A binder for this site on a nucleotidyl transferase domain-containing protein, from a marine sediment metagenome, has to satisfy several kinds of chemistry at once. An exposed strand edge offers backbone hydrogen bonds, nearby helices present nonpolar side chains, and charged and polar groups lie among them. Covering the nonpolar surface is useful only if the polar groups are not left buried without partners.

The target sequence is: MAGEYEITDAIQKLLKMGKQVKSHILQGWWLDTGRKEGLLKANQVVLDDFLKTDVKGNVDSKSHIVGRVEIRQGTEVINSTIRGPVSIAEDCRIKNSVIGPFASIGTGTVIEDSSVENSVILEKCRLCRIEHLADSVIGRSAEVLKQKHNSNVVSLFIGDDARIEL

The starting design, an 85-residue minibinder, is: GRVYEVERGGTRFVVYDESPENNLFAEEIDEVLDVMAEALPHVKEMFVFVRRYEEDGRPKATVFILFQDSSGQAHLLEVTLSPNQ

Predicted complex (target, then binder):
């Protein structure tokens, strides 16, 4: 049998348990079996369809926010452009950077002098002087740094299960 | 946020939990994953995005579950959890 009845069974079971359930068919989407690509697709869908603009952080007058952007308490945005959909968690520092679209930035992360799109950056990361980071999942407490005096050197402090394509 | 993997009933879930502190709704999230694994036994991998927030002063979580069915069609389920369900 075609797979269309599989989702109906799942929905019916969840509804019988009293959960609120909504379902969506994603046209034109292809899921790879790779952990990174799957997470990035989920991030795109959630940010594109379910993010609501809510800016609770401090955004300076030199910064620009365009599109749907969530910025949580304690975050500072300095001389930066945020192009939604973007979610920035608590206590981050974003300086001289371009963020988005489709970026999720975890609590306490510092991004300076960098450009980031279509990426999930977990908590307490540091990105510095990265001209363009894209299609990336950056694990907790990772550091991705480029030295000011040597623009061709990238320094990394990354965790287990990393896959890097430069 | 945190990214982790968990297996339930032969299904691998790759989970991004936006704010996993205090384990609010942790048991309810586990129940949702168990139902998905049981109802969709041919789907071997699902991607889960958990968002926790407040609505009208009440804590809530929404579990987004992304997967392909056996025909290759991609789906997103949105399951909302509230206190006293």
């Amino acid at each position: 049998m075609a797979g269309e009845y599989e989702i109906t069974d799942a929905i019916q079971k969840l509804l019988k348990m009293g959960k609120q359930v909504k379902s969506h068919i994603l046209q034109g989407w292809w899921l790879d079996t790779g952990r990174k690509e799957g997470l990035l697709k989920a991030n795109q869908v959630v940010l594109d369809d379910f993010l609501k603009t809510d800016v609770k952080g401090n955004v300076d007058s030199k910064s620009h926010i365009v599109g749907r952007v969530e910025i949580r308490q304690g975050t500072e945005v300095i001389n930066s452009t945020i192009r939604g959909p973007v979610s920035i968690a608590e206590d981050c520092r974003i300086k001289n950077s371009v963020i988005g679209p489709f970026a999720s930035i975890g609590t306490g992360t510092v991004i300076e002098d960098s450009s980031v799109e279509n990426s999930v950056i977990l908590e307490k990361c540091r990105l510095c002087r990265i001209e363009h980071l894209a299609d990336s999942v950056i694990g907790r407490s990772a550091e991705v740094l480029k030295q000011k005096h040597n623009s061709n050197v990238v320094s990394l402090f990354i965790g287990d299960d990393a896959r890097i394509e430069l | 946020g945190r990214v982790y993997e968990v297996e339930r009933g032969g299904t691998r879930f790759v989970v991004y939990d936006e704010s996993p502190e205090n384990n609010l709704f942790a048991e309810e999230i586990d129940e949702v994953l168990d139902v998905m694994a049981e109802a969709l036994p041919h789907v071997k991998e699902m991607f889960v995005f958990v968002r926790r927030y407040e609505e009208d002063g009440r804590p809530k979580a929404t579990v987004f579950i992304l997967f392909q069915d056996s025909s290759g069609q991609a789906h997103l389920l949105e399951v909302t959890l509230s206190p006293n369900q």

The binder's fifth strand pairs with the target's edge from Q20 to L26, while its helix lies against target A10, K13, L14 and M17. The face of its sheet covers the target's helical surface from R35 to F50. All structures and binding effects described here are computed, and however reasonable they look, none has been measured. Each candidate carries a mutation in the binder and is compared with the current lead, initially the starting design.

## Candidate 1: Y16T

Y16T gives a predicted loss in binding. On the binder's second strand, Y16 rests against target V120 and L122, whereas threonine makes no lasting contact. Other contacts shift too, including the loss of a salt bridge from binder E31 to target K19. Threonine suits a strand but is probably too short to reach this nonpolar patch.

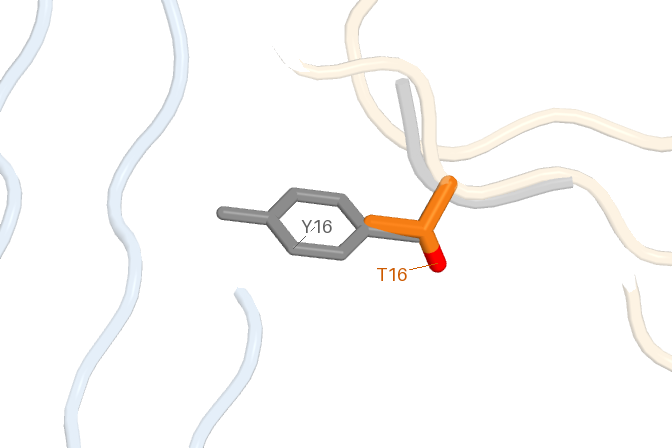
Y16T, with the old binder laid onto the new pose, the old side chain gray and the new one orange; target residues, blue in the close-ups, are too distant to be drawn here. Only one of the repeated predictions is pictured each time, with dashes for its possible hydrogen bonds; the discussion ignores those that don't recur across predictions.

## Candidate 2: H75R

H75R leaves predicted binding about the same. On the fifth strand, histidine touches target I7, and arginine keeps that contact while also reaching I25. Its long carbon stem can lie along nonpolar groups, but the wider reach brings no evident advantage, so H75 stays.

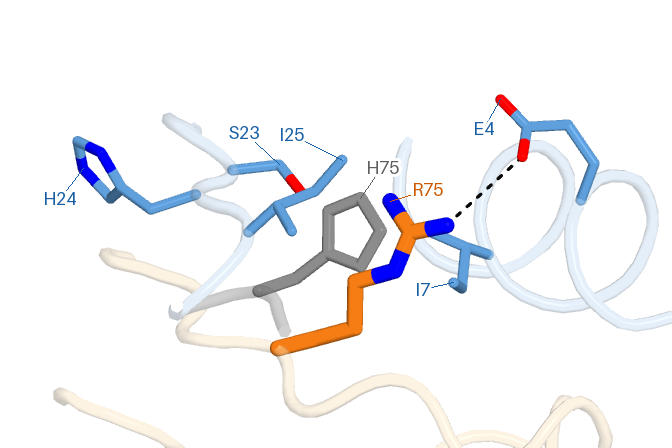
H75R beside target E4, I7, S23, H24 and I25.

## Candidate 3: T80E

No appreciable change is predicted for T80E. Both residues hydrogen-bond to target Q20 backbone to backbone. That pairing needs no particular side-chain group, which may explain why an added negative charge is tolerated. The current lead keeps T80.

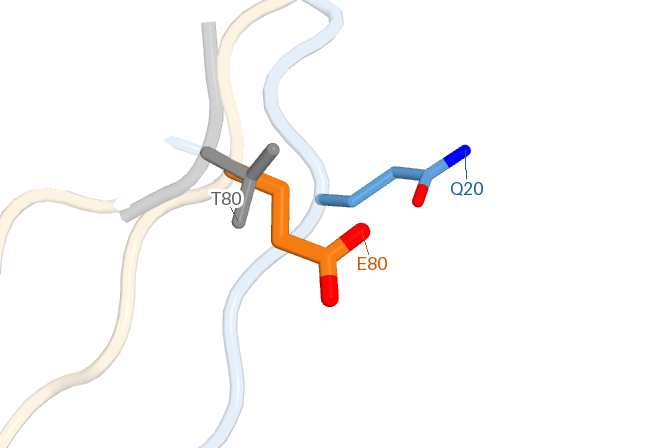
T80E beside target Q20.

## Candidate 4: S71F

With S71F, the binder is expected to be neither stronger nor weaker. The loop serine has no persistent partner, while phenylalanine lies against target M1, A2 and G3. Chain ends are often mobile, so covering this one may be worth little. The mutation is not kept.

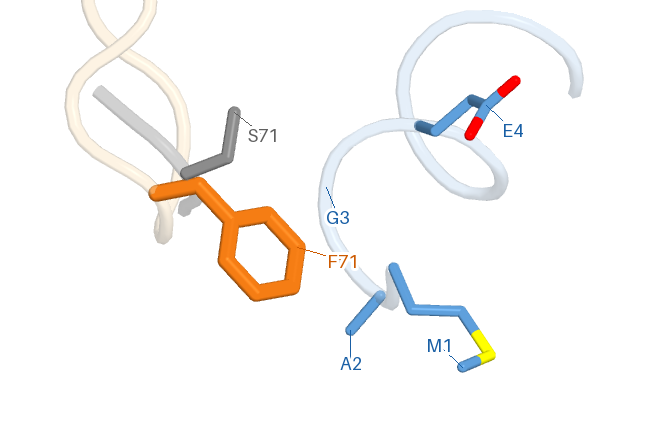
S71F with target M1, A2, G3 and E4.

## Candidate 5: E31L

E31L is predicted to be roughly neutral. In the binder's helix, glutamate contacts target M17 and forms a salt bridge with K19; leucine gives up the bridge and only grazes M17. Exposed ion pairs compete with water and often contribute little, as seems to be the case here. E31 remains.

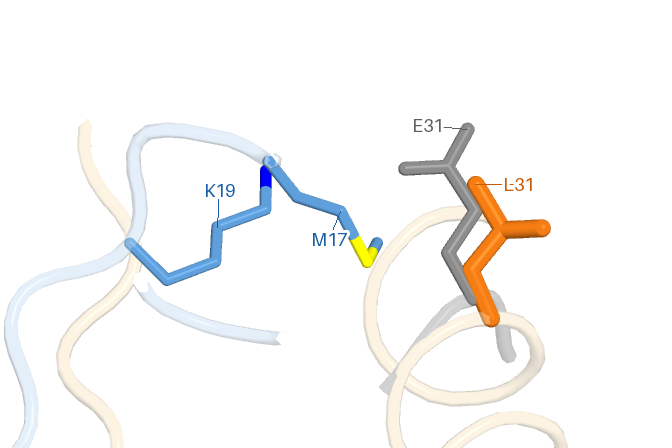
E31L near target M17 and K19.

## Candidate 6: F64T

The F64T candidate is expected to be a weaker binder. From the fourth strand, phenylalanine covers target V46 and F50, but threonine reaches only V46. Binder E78 also loses its hydrogen bond to target H24. A small, partly polar side chain appears to be a poor substitute for the broad ring on this hydrophobic surface.

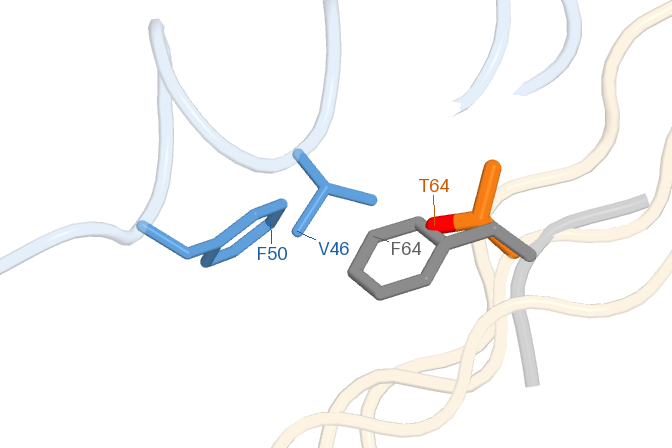
F64T facing target V46 and F50.

## Candidate 7: F47K

F47K produces a large predicted loss. The third-strand phenylalanine lies against target R35 and G38, where the glycine leaves room for a ring to approach the helix. With lysine, the complex cannot be modelled reliably, so its contacts are unknown. Removing the ring and placing a positive charge near R35 are both plausible causes.

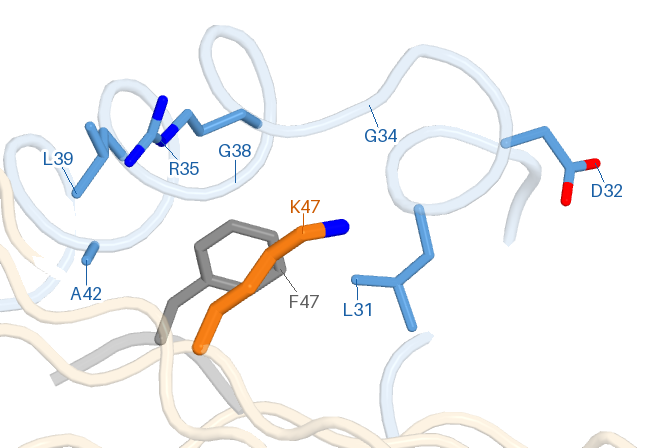
F47K with target L31, D32, G34, R35, G38, L39 and A42.

## Candidate 8: L76K

Predicted binding holds steady with L76K. The fifth-strand leucine pairs with the backbone of target H24 and contacts H24, L26, V45 and F50. Lysine keeps the pairing and the H24 and L26 contacts, exchanging the others for a salt bridge to target D49, while binder E78 loses its side-chain contacts. The new ion pair may offset the lost packing. The current lead retains L76.

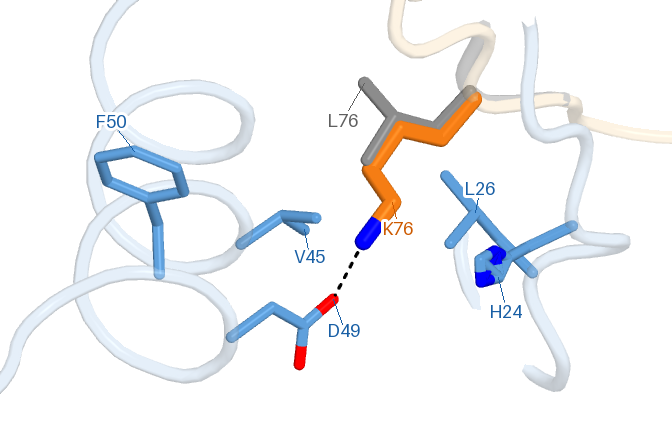
L76K among target H24, L26, V45, D49 and F50.

## Candidate 9: L40M

L40M makes little difference to predicted binding. In the loop after the binder's helix, leucine touches target E6 and A10, and methionine touches E6 and I7. One nonpolar contact replaces another, apparently on equal terms, and L40 is retained.

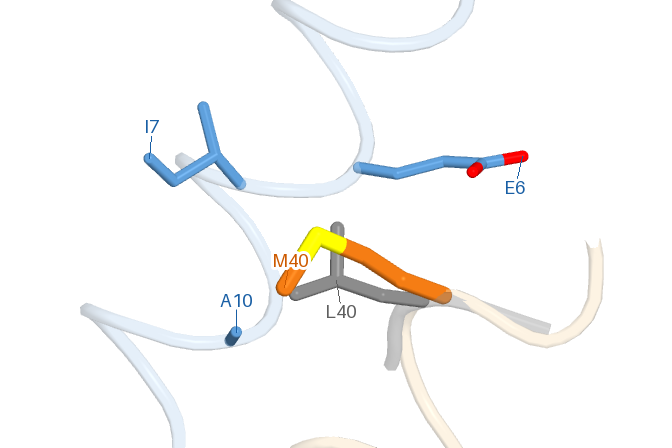
L40M beside target E6, I7 and A10.

## Candidate 10: D69L

A predicted loss follows from D69L. The fourth-strand aspartate touches target G3, and leucine adds I7. Elsewhere, some packing is gained, but binder Y16 loses target V120 and the salt bridge to target K19 disappears. The local contacts do not explain the result. Aspartate often stabilizes turns, so it may help shape the binder's adjoining loop.

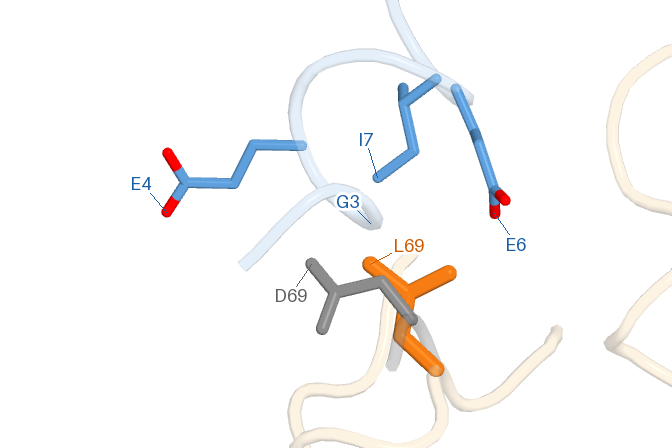
D69L near target G3, E4, E6 and I7.

## Candidate 11: L66Y

L66Y is expected to make a weaker binder. On the fourth strand, leucine meets target L26, K41 and A42; tyrosine keeps these and adds W30. Other contacts rearrange, with binder D69 leaving target G3. The rigid ring and its hydroxyl may fit this space poorly, even though they touch more of the target.

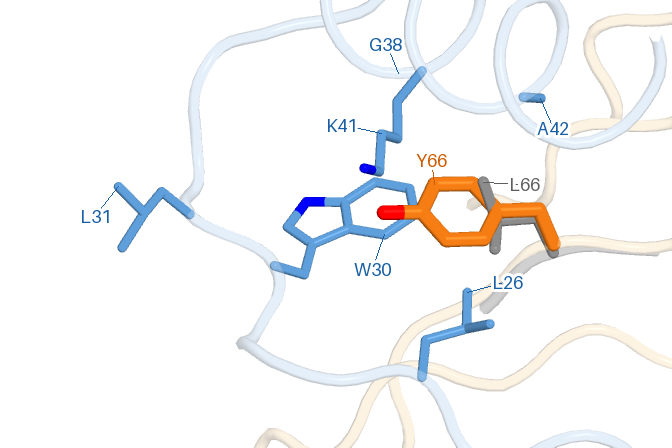
L66Y among target L26, W30, L31, G38, K41 and A42.

## Candidate 12: L66M

L66M yields a predicted gain. Methionine keeps leucine's contacts with target L26 and A42, gives up K41, and reaches W29 and V45. Being unbranched and flexible, it can probably follow the contours of this largely nonpolar site better than either leucine or tyrosine. This candidate becomes the current lead.

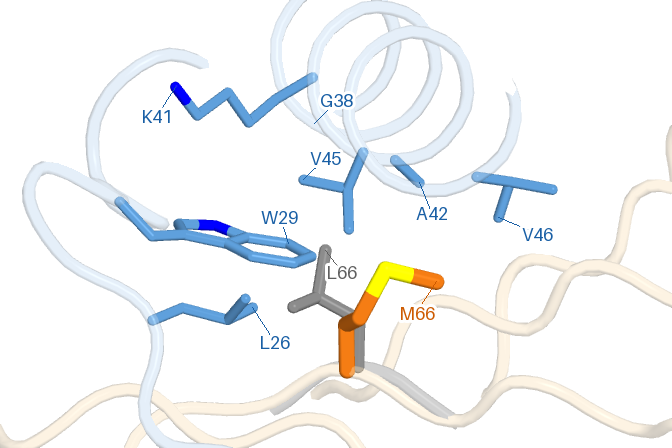
L66M among target L26, W29, G38, K41, A42, V45 and V46.

## Candidate 13: F67Q

Adding F67Q to the current lead causes a predicted loss. The fourth-strand phenylalanine sits against target I7, which glutamine scarcely reaches. A polar amide is a poor partner for isoleucine, so the loss probably reflects reduced hydrophobic burial. F67 stays.

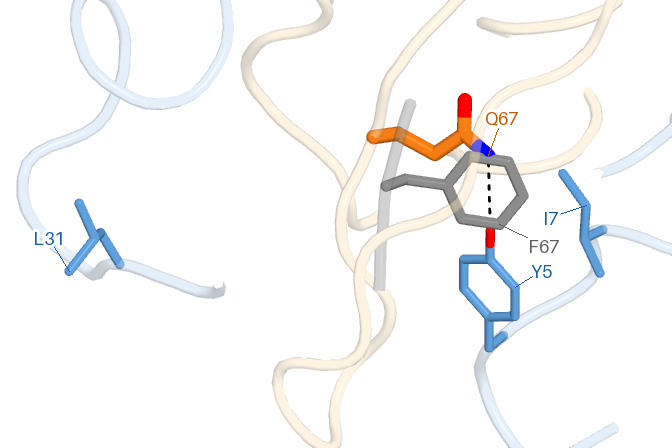
F67Q near target Y5, I7 and L31.

## Candidate 14: F49Q

The F49Q candidate is expected to be a stronger binder. On the third strand, phenylalanine touches target N43 and V46. Glutamine preserves both contacts and adds a hydrogen bond to N43, whose amide probably benefits from a polar partner. Accompanying changes may help too: binder R51 hydrogen-bonds to target S87, Y16 reaches target S104, and M66 reaches target V46. The current lead now carries F49Q/L66M.

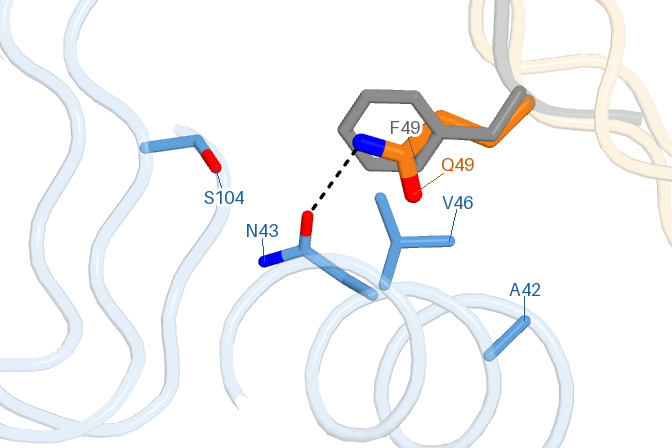
F49Q beside target A42, N43, V46 and S104.

## Candidate 15: Q49R

Q49R brings neither a clear predicted gain nor a loss. Like glutamine, arginine hydrogen-bonds to target N43 and touches V46, and it adds a hydrogen bond to S104. Some contacts from the binder's N-terminal region disappear, including that of Y16 with target L39. The tie suggests that either long hydrogen-bond donor can serve here. Q49 is kept.

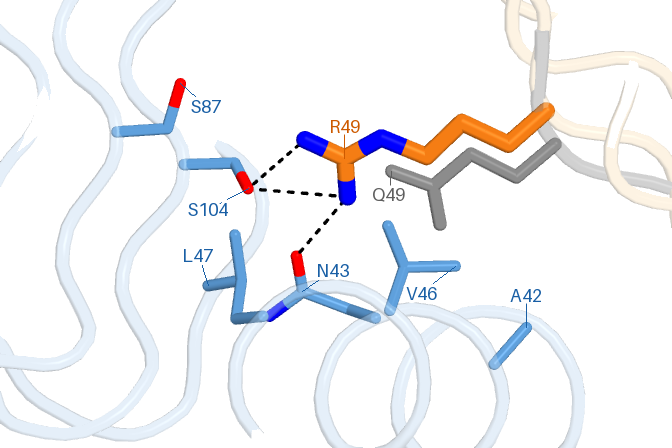
Q49R with target A42, N43, V46, L47, S87 and S104.

## Candidate 16: E78A

With E78A, a weaker binder is expected. The fifth-strand glutamate pairs with the backbone of target K22, lies against K22 and F50, and hydrogen-bonds to H24. Alanine retains only the backbone pairing, and binder E18 also loses its salt bridge to target R72. The glutamate side chain seems useful here, although candidate 8 shows that its contacts can be lost without a net predicted penalty in another setting. E78 remains.

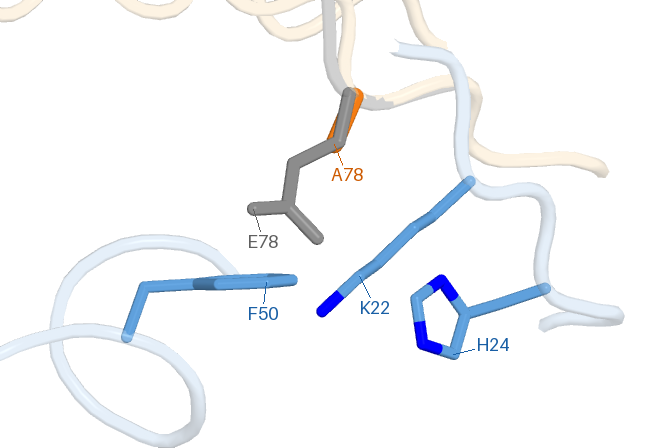
E78A beside target K22, H24 and F50.

## Candidate 17: F64I

F64I results in a large predicted loss. Isoleucine still touches target V46 and F50, so the local partners alone do not explain it. Elsewhere, the hydrogen bonds from binder Q49 to target N43 and from binder R51 to target S87 disappear, as does the contact of binder Y16 with target L39. Both isoleucine and threonine lack phenylalanine's flat ring, which may be needed to seat the sheet against the target. The mutation is not kept.

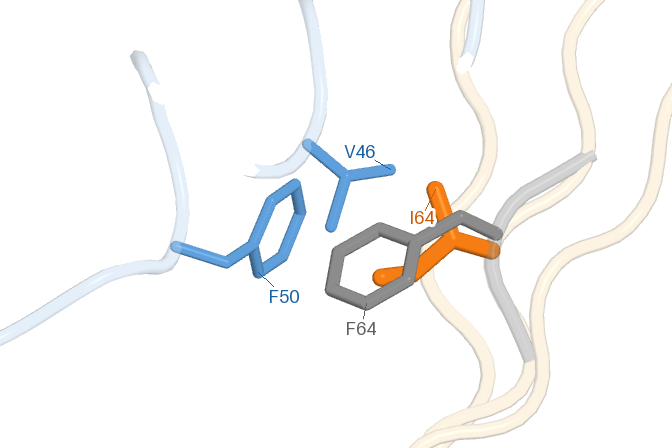
F64I facing target V46 and F50.

## What the target asks of a binder

The best design is candidate 14, which carries F49Q/L66M and is expected to be a much stronger binder than the starting design, with a confidently modelled interface.

Its sequence is: GRVYEVERGGTRFVVYDESPENNLFAEEIDEVLDVMAEALPHVKEMFVQVRRYEEDGRPKATVFIMFQDSSGQAHLLEVTLSPNQ

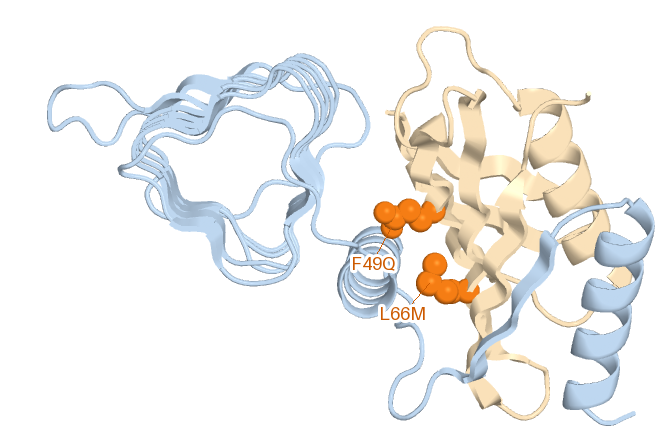
The whole final complex, with the target pale blue, the binder pale orange and the side chains that differ from the start as orange spheres.

The predictions favor a binder that pairs with the target's strand edge and places aromatic side chains on the surrounding surface: F47 by target G38 and L39, F64 on target V46 and F50, F67 on target I7, and Y16 on target V120 and L122. Of these, positions 47 and 64 show the largest predicted penalties for substitution. Binder position 66 does best with a flexible, nonpolar methionine between target L26, A42 and V45. Position 49 prefers a long hydrogen-bond donor, glutamine or arginine, facing target N43. Glutamate at 78 and aspartate at 69 are also worth keeping.

Binder positions 31, 40, 71, 75, 76 and 80 each tolerate the one alternative tried. The changes to avoid, according to the predictions, are smaller or more polar replacements for the four aromatic residues, especially lysine at 47 and isoleucine at 64, along with tyrosine at 66, leucine at 69 and alanine at 78. On this target, matching the shape and polarity of each patch appears to matter more than simply touching additional residues.